Target: Peptidase M23 domain-containing protein

Target sequence: MKVWPVPDSYSKEIPKNGQIGSFWEDRGDRRHCGVDIHAPDGAEVVAIDGGKVIDFGVFTSPEMHPYWRKTYYIIIKTSQNILFKYGELKEVYINVGEFVETGQPIGRVGTVISEKDVTYKDPYFVRELAEKGSMCMLHLEVYKAPVTAVHPYLAGSFFGEHLPESLIDPSLFLNGISKKGNGNGDNQ

Starting minibinder sequence: SEEREKLKAEARELIKSYQKEAQALNEERSEASPEEKEAVAKKISKLQASFMARRFDLMYLIKQ

Backbone model:
Amino acid sequence: MKVWPVPDSYSKEIPKNGQIGSFWEDRGDRRHCGVDIHAPDGAEVVAIDGGKVIDFGVFTSPEMHPYWRKTYYIIIKTSQNILFKYGELKEVYINVGEFVETGQPIGRVGTVISEKDVTYKDPYFVRELAEKGSMCMLHLEVYKAPVTAVHPYLAGSFFGEHLPESLIDPSLFLNGISKKGNGNGDNQ
Amino acid sequence: SEEREKLKAEARELIKSYQKEAQALNEERSEASPEEKEAVAKKISKLQASFMARRFDLMYLIKQ
């Protein structure tokens, strides 16, 4: 059984289609490749489904852009060849090559945007996030392996016109969790 | 305008160049030894920073 990845998130619902932080959200010159799950800074992230940690790296950093804080990503590959990419982590507990269980703590989210470094030249959605203080979240992407080509991608944004074939809408996994959790005692 | 269309063409070429270079560096990263991965990660960050800087400038100019 899969689990919700941020136990202390403000909501146990992902953004709906067309909302800020939703899957494939149109951001003018780019598309959002995953879903954003807002939570307090330092909120713990757990594995949605067990698997092998196959990658770890820098997701954002001030070297990439002045308004970014340094955050990391990890990718966990399930036995069914689903890749869960957990981005915007300030802390990661696990190493590449390790196996994790469903619900195992894997890291903590962090604030991704340095508000003081956002300028009028920056994209609208960045300025909105900074203005509203909505800058701490888990960024979750889901892929079906194998992922054989690098698309025009950077830090959770896709700059091409077409949905990559391997990219999956995370709601297919996360909405099932919410529905199943609600159905055990409350939906007779 | 002709200037706006020229800027849009440059933005398309920037994406094509980025895609090609990013693909090559990701392949290098996948083949890198543990000792080499940090150096390759720095190359990737440099490419990403260059892309972000020019992309943001182009998008700003196109909206003028």
């Amino acid at each position: 059984m899969k689990v919700w990845p941020v136990p202390d998130s403000y909501s146990k619902e992902i953004p709906k289609n067309g909302q800020i932080g939703s899957f494939w959200e149109d951001r003018g010159d780019r598309r959002h490749c995953g879903v954003d799950i807002h939570a307090p800074d330092g909120a713990e992230v757990v594995a949605i489904d067990g698997g092998k940690v196959i990658d770890f790296g820098v997701f954002t950093s001030p070297e990439m852009h002045p308004y970014w804080r340094k955050t990391y990503y990890i990718i966990i590959k399930t036995s069914q060849n689903i890749l869960f990419k957990y981005g915007e982590l300030k802390e990661v507990y696990i190493n590449v090559g390790e196996f994790v269980e469903t619900g195992q703590p894997i890291g903590r989210v962090g604030t991704v945007i340095s508000e003081k470094d956002v300028t009028y030249k920056d994209p609208y959605f960045v300025r909105e996030l900074a203005e509203k203080g909505s800058m701490c979240m888990l960024h979750l992407e889901v892929y079906k392996a194998p992922v054989t080509a690098v698309h025009p991608y950077l830090a959770g944004s896709f700059f091409g016109e077409h949905l990559p074939e391997s990219l999956i809408d995370p709601s297919l996994f996360l909405n099932g969790i919410s529905k199943k959790g609600n159905g055990n005692g409350d939906n007779q | 305008s002709e200037e706006r269309e020229k800027l849009k063409a440059e933005a398309r070429e920037l994406i094509k160049s980025y895609q090609k270079e990013a693909q090559a560096l990701n392949e290098e990263r996948s083949e890198a030894s543990p000792e080499e991965k940090e150096a390759v990660a720095k190359k990737i960050s440099k490419l990403q920073a260059s892309f972000m800087a020019r992309r943001f400038d182009l998008m700003y100019l196109i909206k003028q």

All structures here are computed, and each outcome is inferred from how a prediction model rates the interface rather than measured.

## Variant 1: R55N

R55N, in the binder's second helix, is predicted to strengthen binding. The arginine forms a salt bridge with target D29, hydrogen-bonds to its backbone and lies against target F159. The asparagine instead hydrogen-bonds to target D29 and R30, while binder M59 gains contact with target P123. A short, neutral amide may suit this pair of opposite charges better than a long cation. The swap is kept.

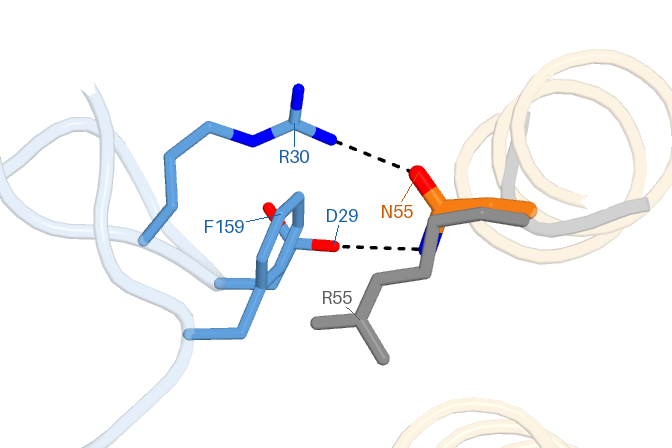
R55N with target D29, R30 and F159, showing the old side chain in gray, the new one in orange and target residues in blue. Throughout, dashed lines are the polar contacts of just the one model drawn; some don't hold up in repeat predictions, and the text doesn't count them.

## Variant 2: F51V

F51V brings a large predicted loss. In the best design so far, this second-helix ring rests against target L154 and F159; with valine, the model cannot place the binder reliably. Valine is probably too short to cover that hydrophobic patch, and its branching also suits a helix less well. F51 stays.

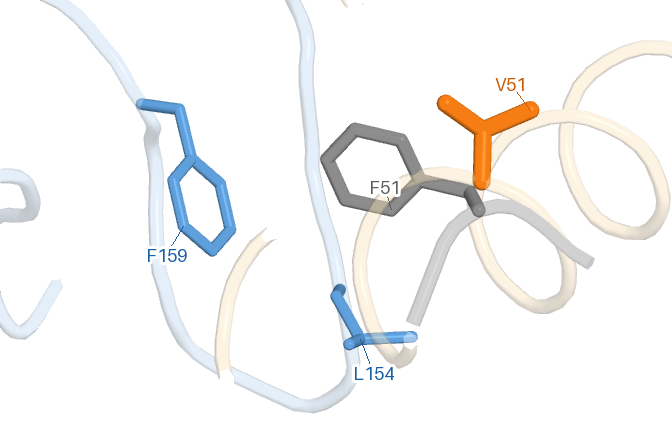
F51V with target L154 and F159.

## Variant 3: Q19I

Q19I, in the first helix, is predicted to weaken binding sharply. The glutamine hydrogen-bonds to the backbone of target V150 and touches target P152, whereas the variant has no dependable binding geometry. A branched hydrocarbon may be a poor match for the exposed backbone of this loop. The swap is dropped.

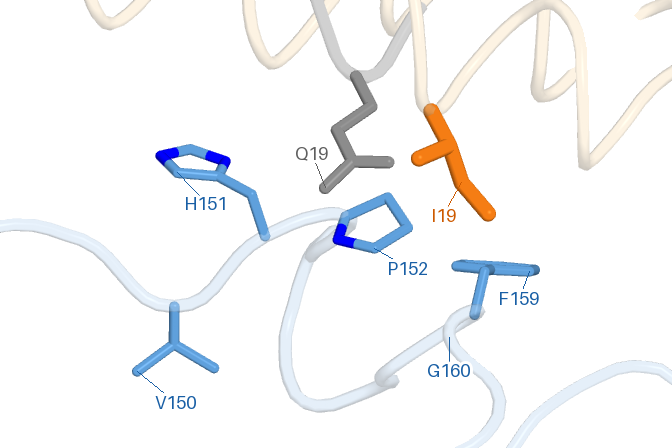
Q19I with target V150, H151, P152, F159 and G160.

## Variant 4: I15E+Y60F

I15E+Y60F gives a large predicted loss. I15, in the first helix, sits against target P152 and F159, and Y60, near the end of the second, meets target Y120 and K121. The variant's placement is too uncertain to read new contacts. Putting a charge on a hydrophobic patch is a plausible cause, but removing the tyrosine hydroxyl could also matter. Neither swap is kept.

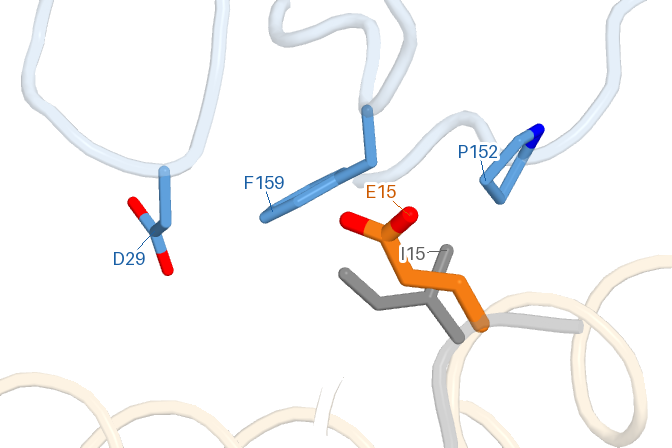
I15E with target D29, P152 and F159.

## Variant 5: A49I+N55D+M59E

With A49I+N55D+M59E, all in the second helix, predicted binding falls steeply. Beforehand, A49 touches target M64, N55 hydrogen-bonds to target D29 and R30, and M59 lies against target D29 and P123. Afterwards the model finds no convincing arrangement. Two new carboxylates beside target D29 could repel it, though no swap is isolated. All three are discarded.

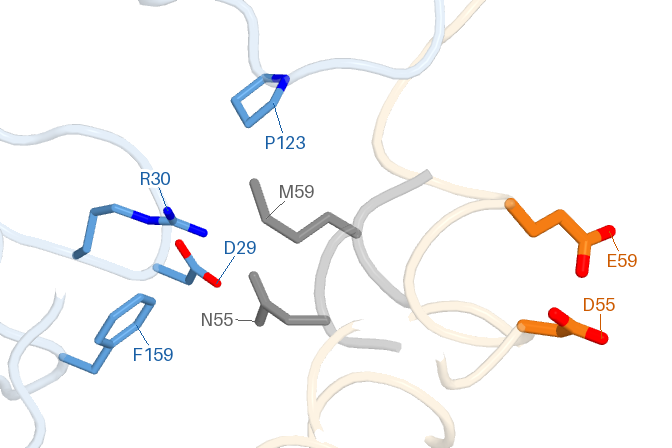
N55D and M59E, laid onto the earlier design's pose, with target D29, R30, P123 and F159.

## Variant 6: Q19R+Y60T

Q19R+Y60T is predicted to bind far more weakly. It replaces both the amide that meets target V150 and P152 and the ring that meets target Y120 and K121, and the resulting complex is unreliable. Arginine may be too long for the first site, or threonine too small for the second. The best design so far is unchanged.

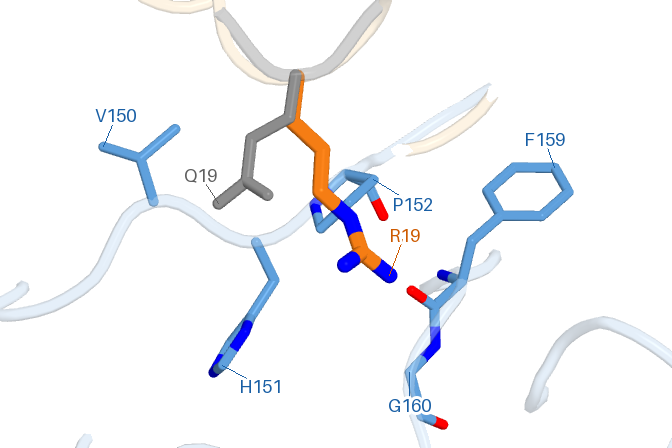
Q19R, laid onto the earlier design's pose, with target V150, H151, P152, F159 and G160.

## Variant 7: I15V

I15V leaves predicted binding about the same. Valine reaches target P152 and F159 just as isoleucine does, although binder M59 loses touch with target P123. The site seems to accept a slightly smaller side chain that is still hydrophobic. With no clear gain, I15 stays.

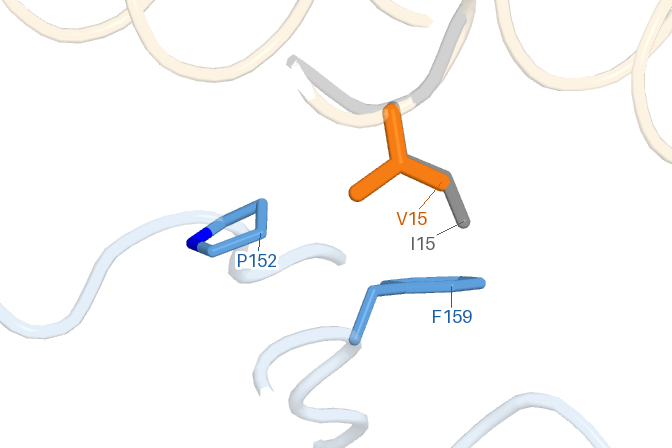
I15V with target P152 and F159.

## Variant 8: Y18R

A large predicted loss follows Y18R. This first-helix tyrosine lies against target P152 and hydrogen-bonds to the backbone of target Y153; with arginine, the binder's position becomes uncertain. Arginine can donate hydrogen bonds, but it probably cannot replace a rigid aromatic face against proline. Y18 is retained.

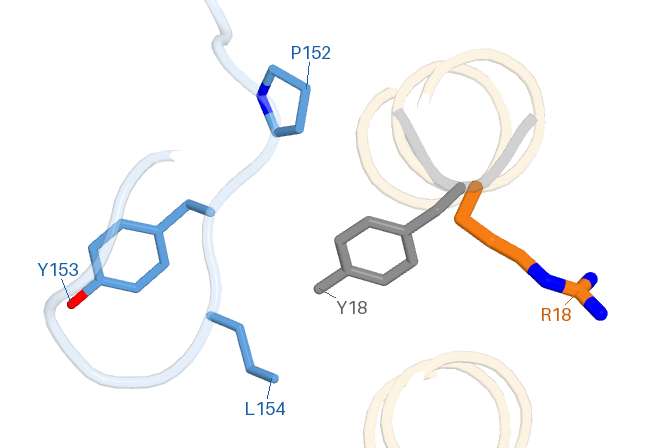
Y18R, laid onto the earlier design's pose, with target P152, Y153 and L154.

## Variant 9: Q48A

Q48A, in the second helix, yields a predicted gain. Alanine keeps the glutamine's contacts with target M64 and L154. Binder Y18 now also reaches L154, while binder M59 loses target P123. Removing a polar amide from between hydrophobic residues may let the surfaces fit more closely, and alanine favors a helix. The swap joins R55N in the best design so far.

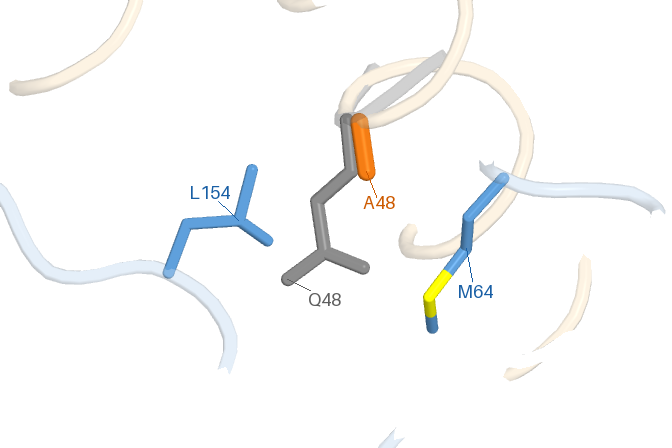
Q48A with target M64 and L154.

## Variant 10: Y60L

Y60L is predicted to weaken binding greatly. The tyrosine rests against target Y120 and K121, and with leucine the model no longer settles on a complex. This lone swap suggests that hydrophobicity is not enough here, though it does not separate the ring's role from the hydroxyl's. Y60 stays.

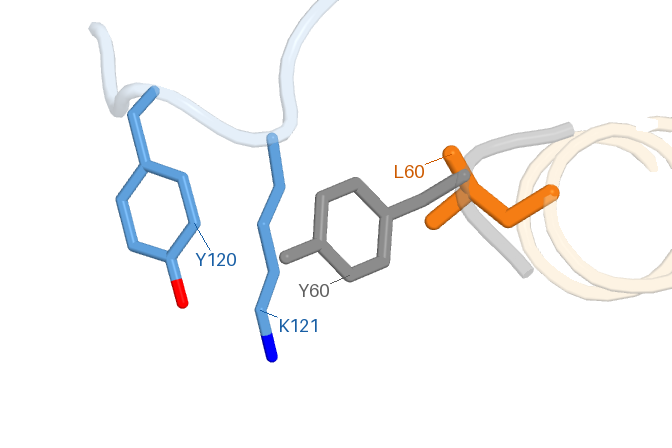
Y60L with target Y120 and K121.

## Variant 11: F56Q+M59Q

F56Q+M59Q, in the second helix, is predicted to strengthen binding. Binder F56 lies against target H65, Y67 and P123, whereas Q56 hydrogen-bonds to target H65 and D122. Q59 keeps the methionine's contact with target D29, and binder N55 loses its hydrogen bond to target R30. This polar edge of the site may prefer to be rid of large hydrophobic side chains, but the gain belongs to the pair. Both swaps are carried forward.

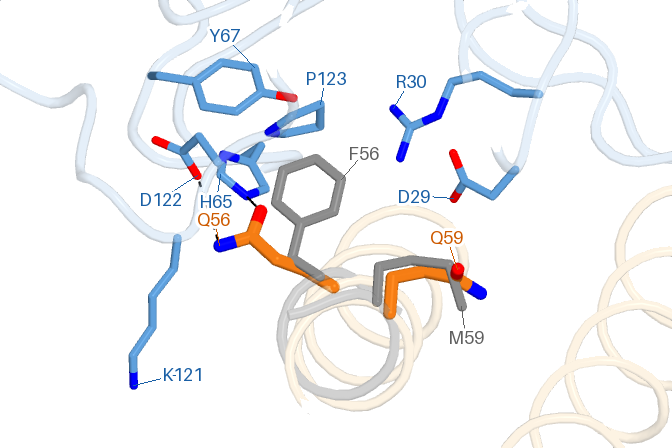
F56Q and M59Q with target D29, R30, H65, Y67, K121, D122 and P123.

## Variant 12: A22S+A41E+S45T

A22S+A41E+S45T produces a predicted gain. In the first helix, S22 grazes target H151, where alanine has no lasting contact. In the second, position 41 stays clear of the target, and T45 keeps the serine's contact with target E63 but not M64. Elsewhere, binder N26 gains target H151, and binder Q56 hydrogen-bonds to target R30 and Y67 while letting go of D122. The swapped residues' own contacts explain little, so a small shift of the whole binder may be responsible. All three are kept.

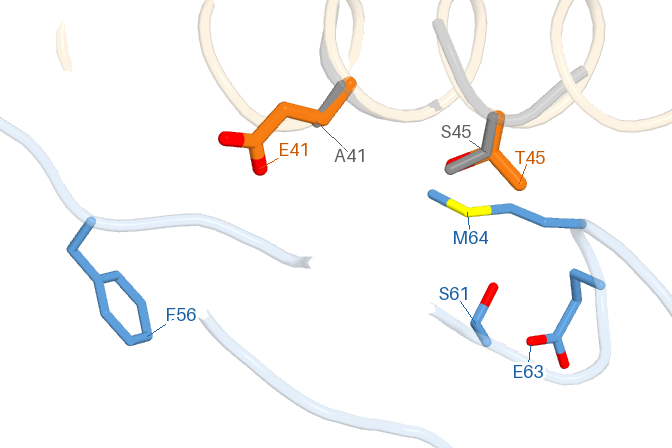
S45T and A41E with target F56, S61, E63 and M64.

## Variant 13: A49Y

A49Y makes little difference to predicted binding. Alanine touches target M64, and tyrosine extends to target E63 as well. There appears to be room for a ring, but little benefit from one. A49 remains.

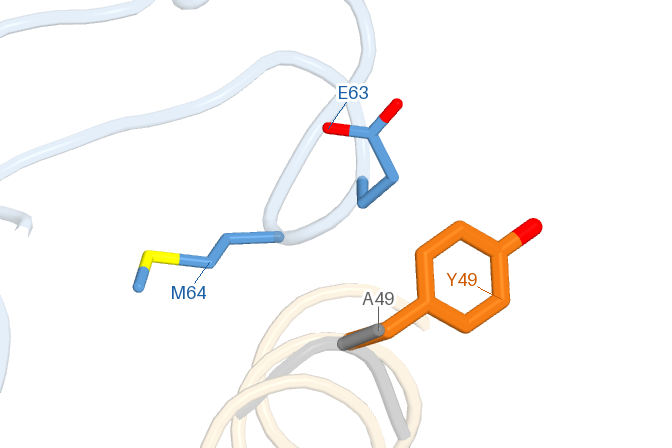
A49Y with target E63 and M64.

## Variant 14: Q19N+N26W+Q56G

Predicted binding is roughly unchanged by Q19N+N26W+Q56G. N19 still meets target H151 and P152, and W26 meets H151 as the asparagine does. G56 gives up the glutamine's hydrogen bonds to target R30 and Y67 and its contact with target P123. Binder F51 regains target L154, while binder Y18 loses some contact with target Y153. The hydrogen bonds from position 56 may be dispensable, unless the other swaps offset their loss. None is adopted.

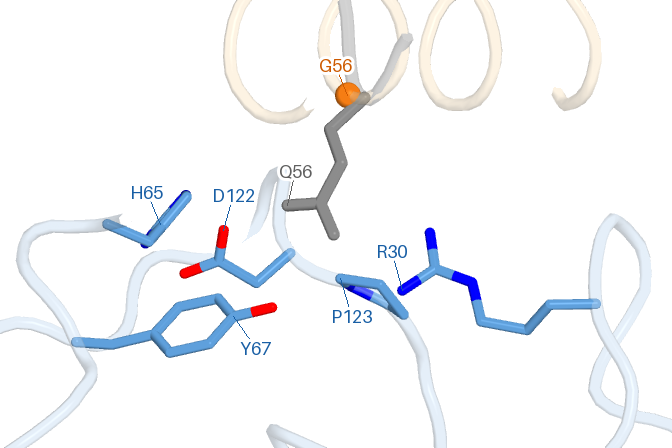
Q56G with target R30, H65, Y67, D122 and P123.

## Variant 15: M52Y

M52Y gives no clear predicted gain or loss. This second-helix methionine nestles against target H65, W68 and L154. Tyrosine keeps those contacts, adds target F159 and hydrogen-bonds to target R30 and Y67, while binder K37 forms a salt bridge with target D55. The richer contacts do not explain the flat result. M52 stays.

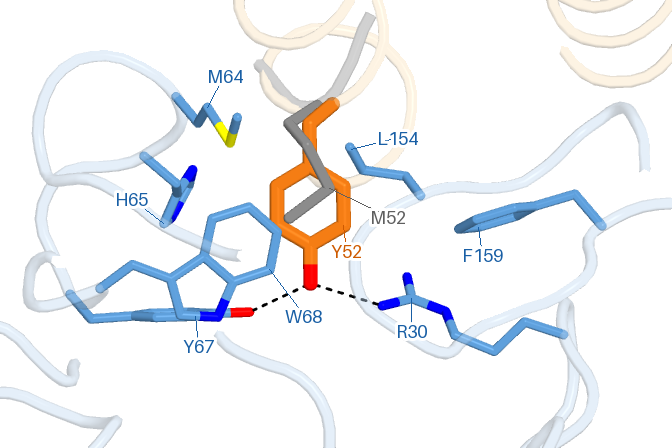
M52Y with target R30, M64, H65, Y67, W68, L154 and F159.

## Variant 16: Q23T+Q56N

Q23T+Q56N is predicted to bind about as well as the best design so far. T23, in the first helix, still touches target H151. N56 preserves the hydrogen bonds to target R30 and Y67 and the contact with target P123. Shorter polar side chains seem to do the same jobs, and neither swap is kept.

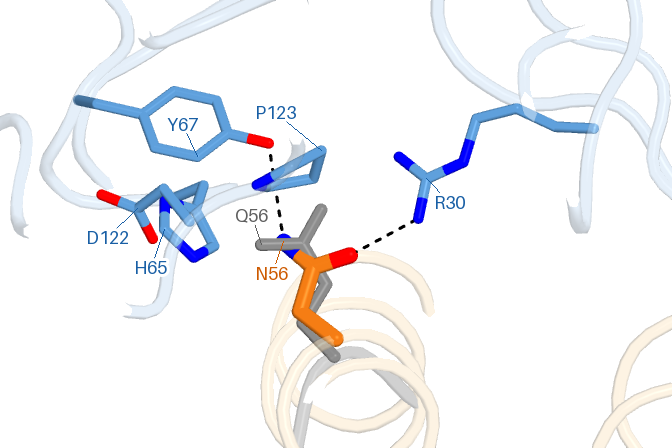
Q56N with target R30, H65, Y67, D122 and P123.

## Variant 17: M52L

With M52L, predicted binding holds steady. Leucine meets target H65, W68 and L154 as methionine does, and binder Y18 and F51 both gain L154. Binder Q56 trades target R30, Y67 and P123 for a hydrogen bond to D122. Position 52 appears to accept several shapes of sizeable hydrophobic side chain. The swap is not carried forward.

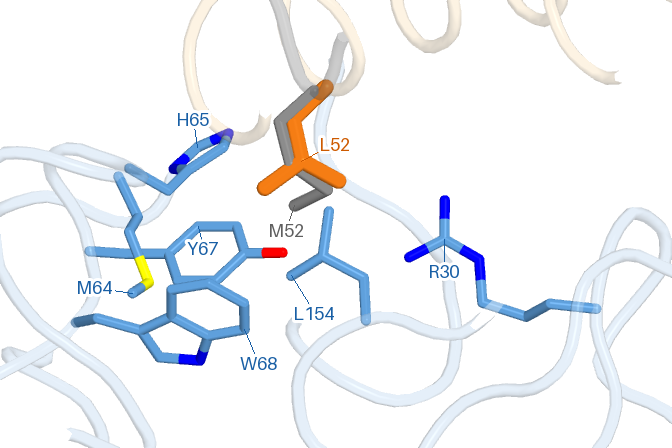
M52L with target R30, M64, H65, Y67, W68 and L154.

## Variant 18: K37N

K37N has no appreciable effect on predicted binding. The lysine, early in the second helix, only brushes target D55 and F56, and the asparagine makes no lasting contact. So marginal a contact probably contributes little. K37 stays.

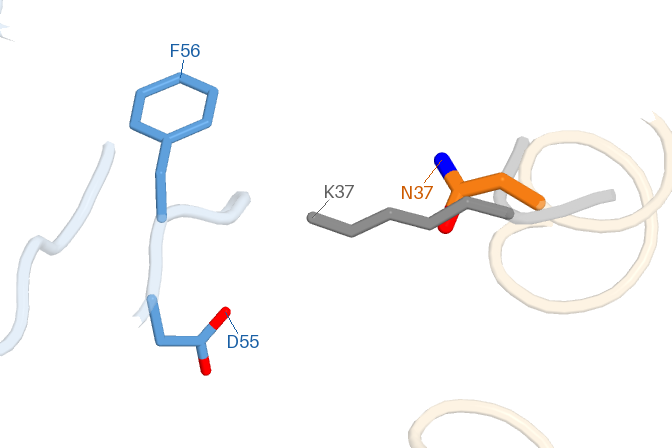
K37N with target D55 and F56.

## The final design

The best design overall is variant 12, carrying A22S+A41E+S45T+Q48A+R55N+F56Q+M59Q. It is predicted to bind far more strongly than the starting design, with a confidently modelled interface.

Final sequence: SEEREKLKAEARELIKSYQKESQALNEERSEASPEEKEAVEKKITKLAASFMARNQDLQYLIKQ

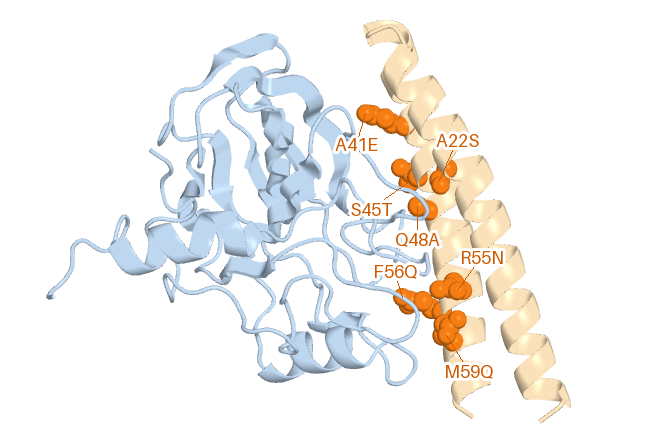
The whole final complex, with the target in pale blue, the binder in pale orange and side chains that differ from the start as orange spheres.

## What the target wants

The predictions favor a hydrophobic core against target P152, L154 and F159, built from aromatic rings at binder positions 18 and 51 and isoleucine or valine at 15. Beside it, they favor alanine over glutamine at 48 and accept methionine, leucine or tyrosine at 52. Binder Y60, against target Y120 and K121, is best left alone, as is a neutral amide at 19: glutamine, or perhaps asparagine. Binder R29 forms a salt bridge with target D55 and hydrogen bonds to target Y73 and the F56 backbone, but its importance is untested.

Near target D29 and R30, the predictions favor neutral polar residues: asparagine at binder position 55 and, as a pair, glutamines at 56 and 59, though 56 seems permissive. Extra contacts from 49 or 52 bring no clear predicted gain.

The swaps to avoid are Y18R, Q19I, F51V and Y60L, each a large predicted loss alone. Charges at binder positions 15 and 19 and acids at 55 and 59 are also suspect, although they appear only alongside other swaps.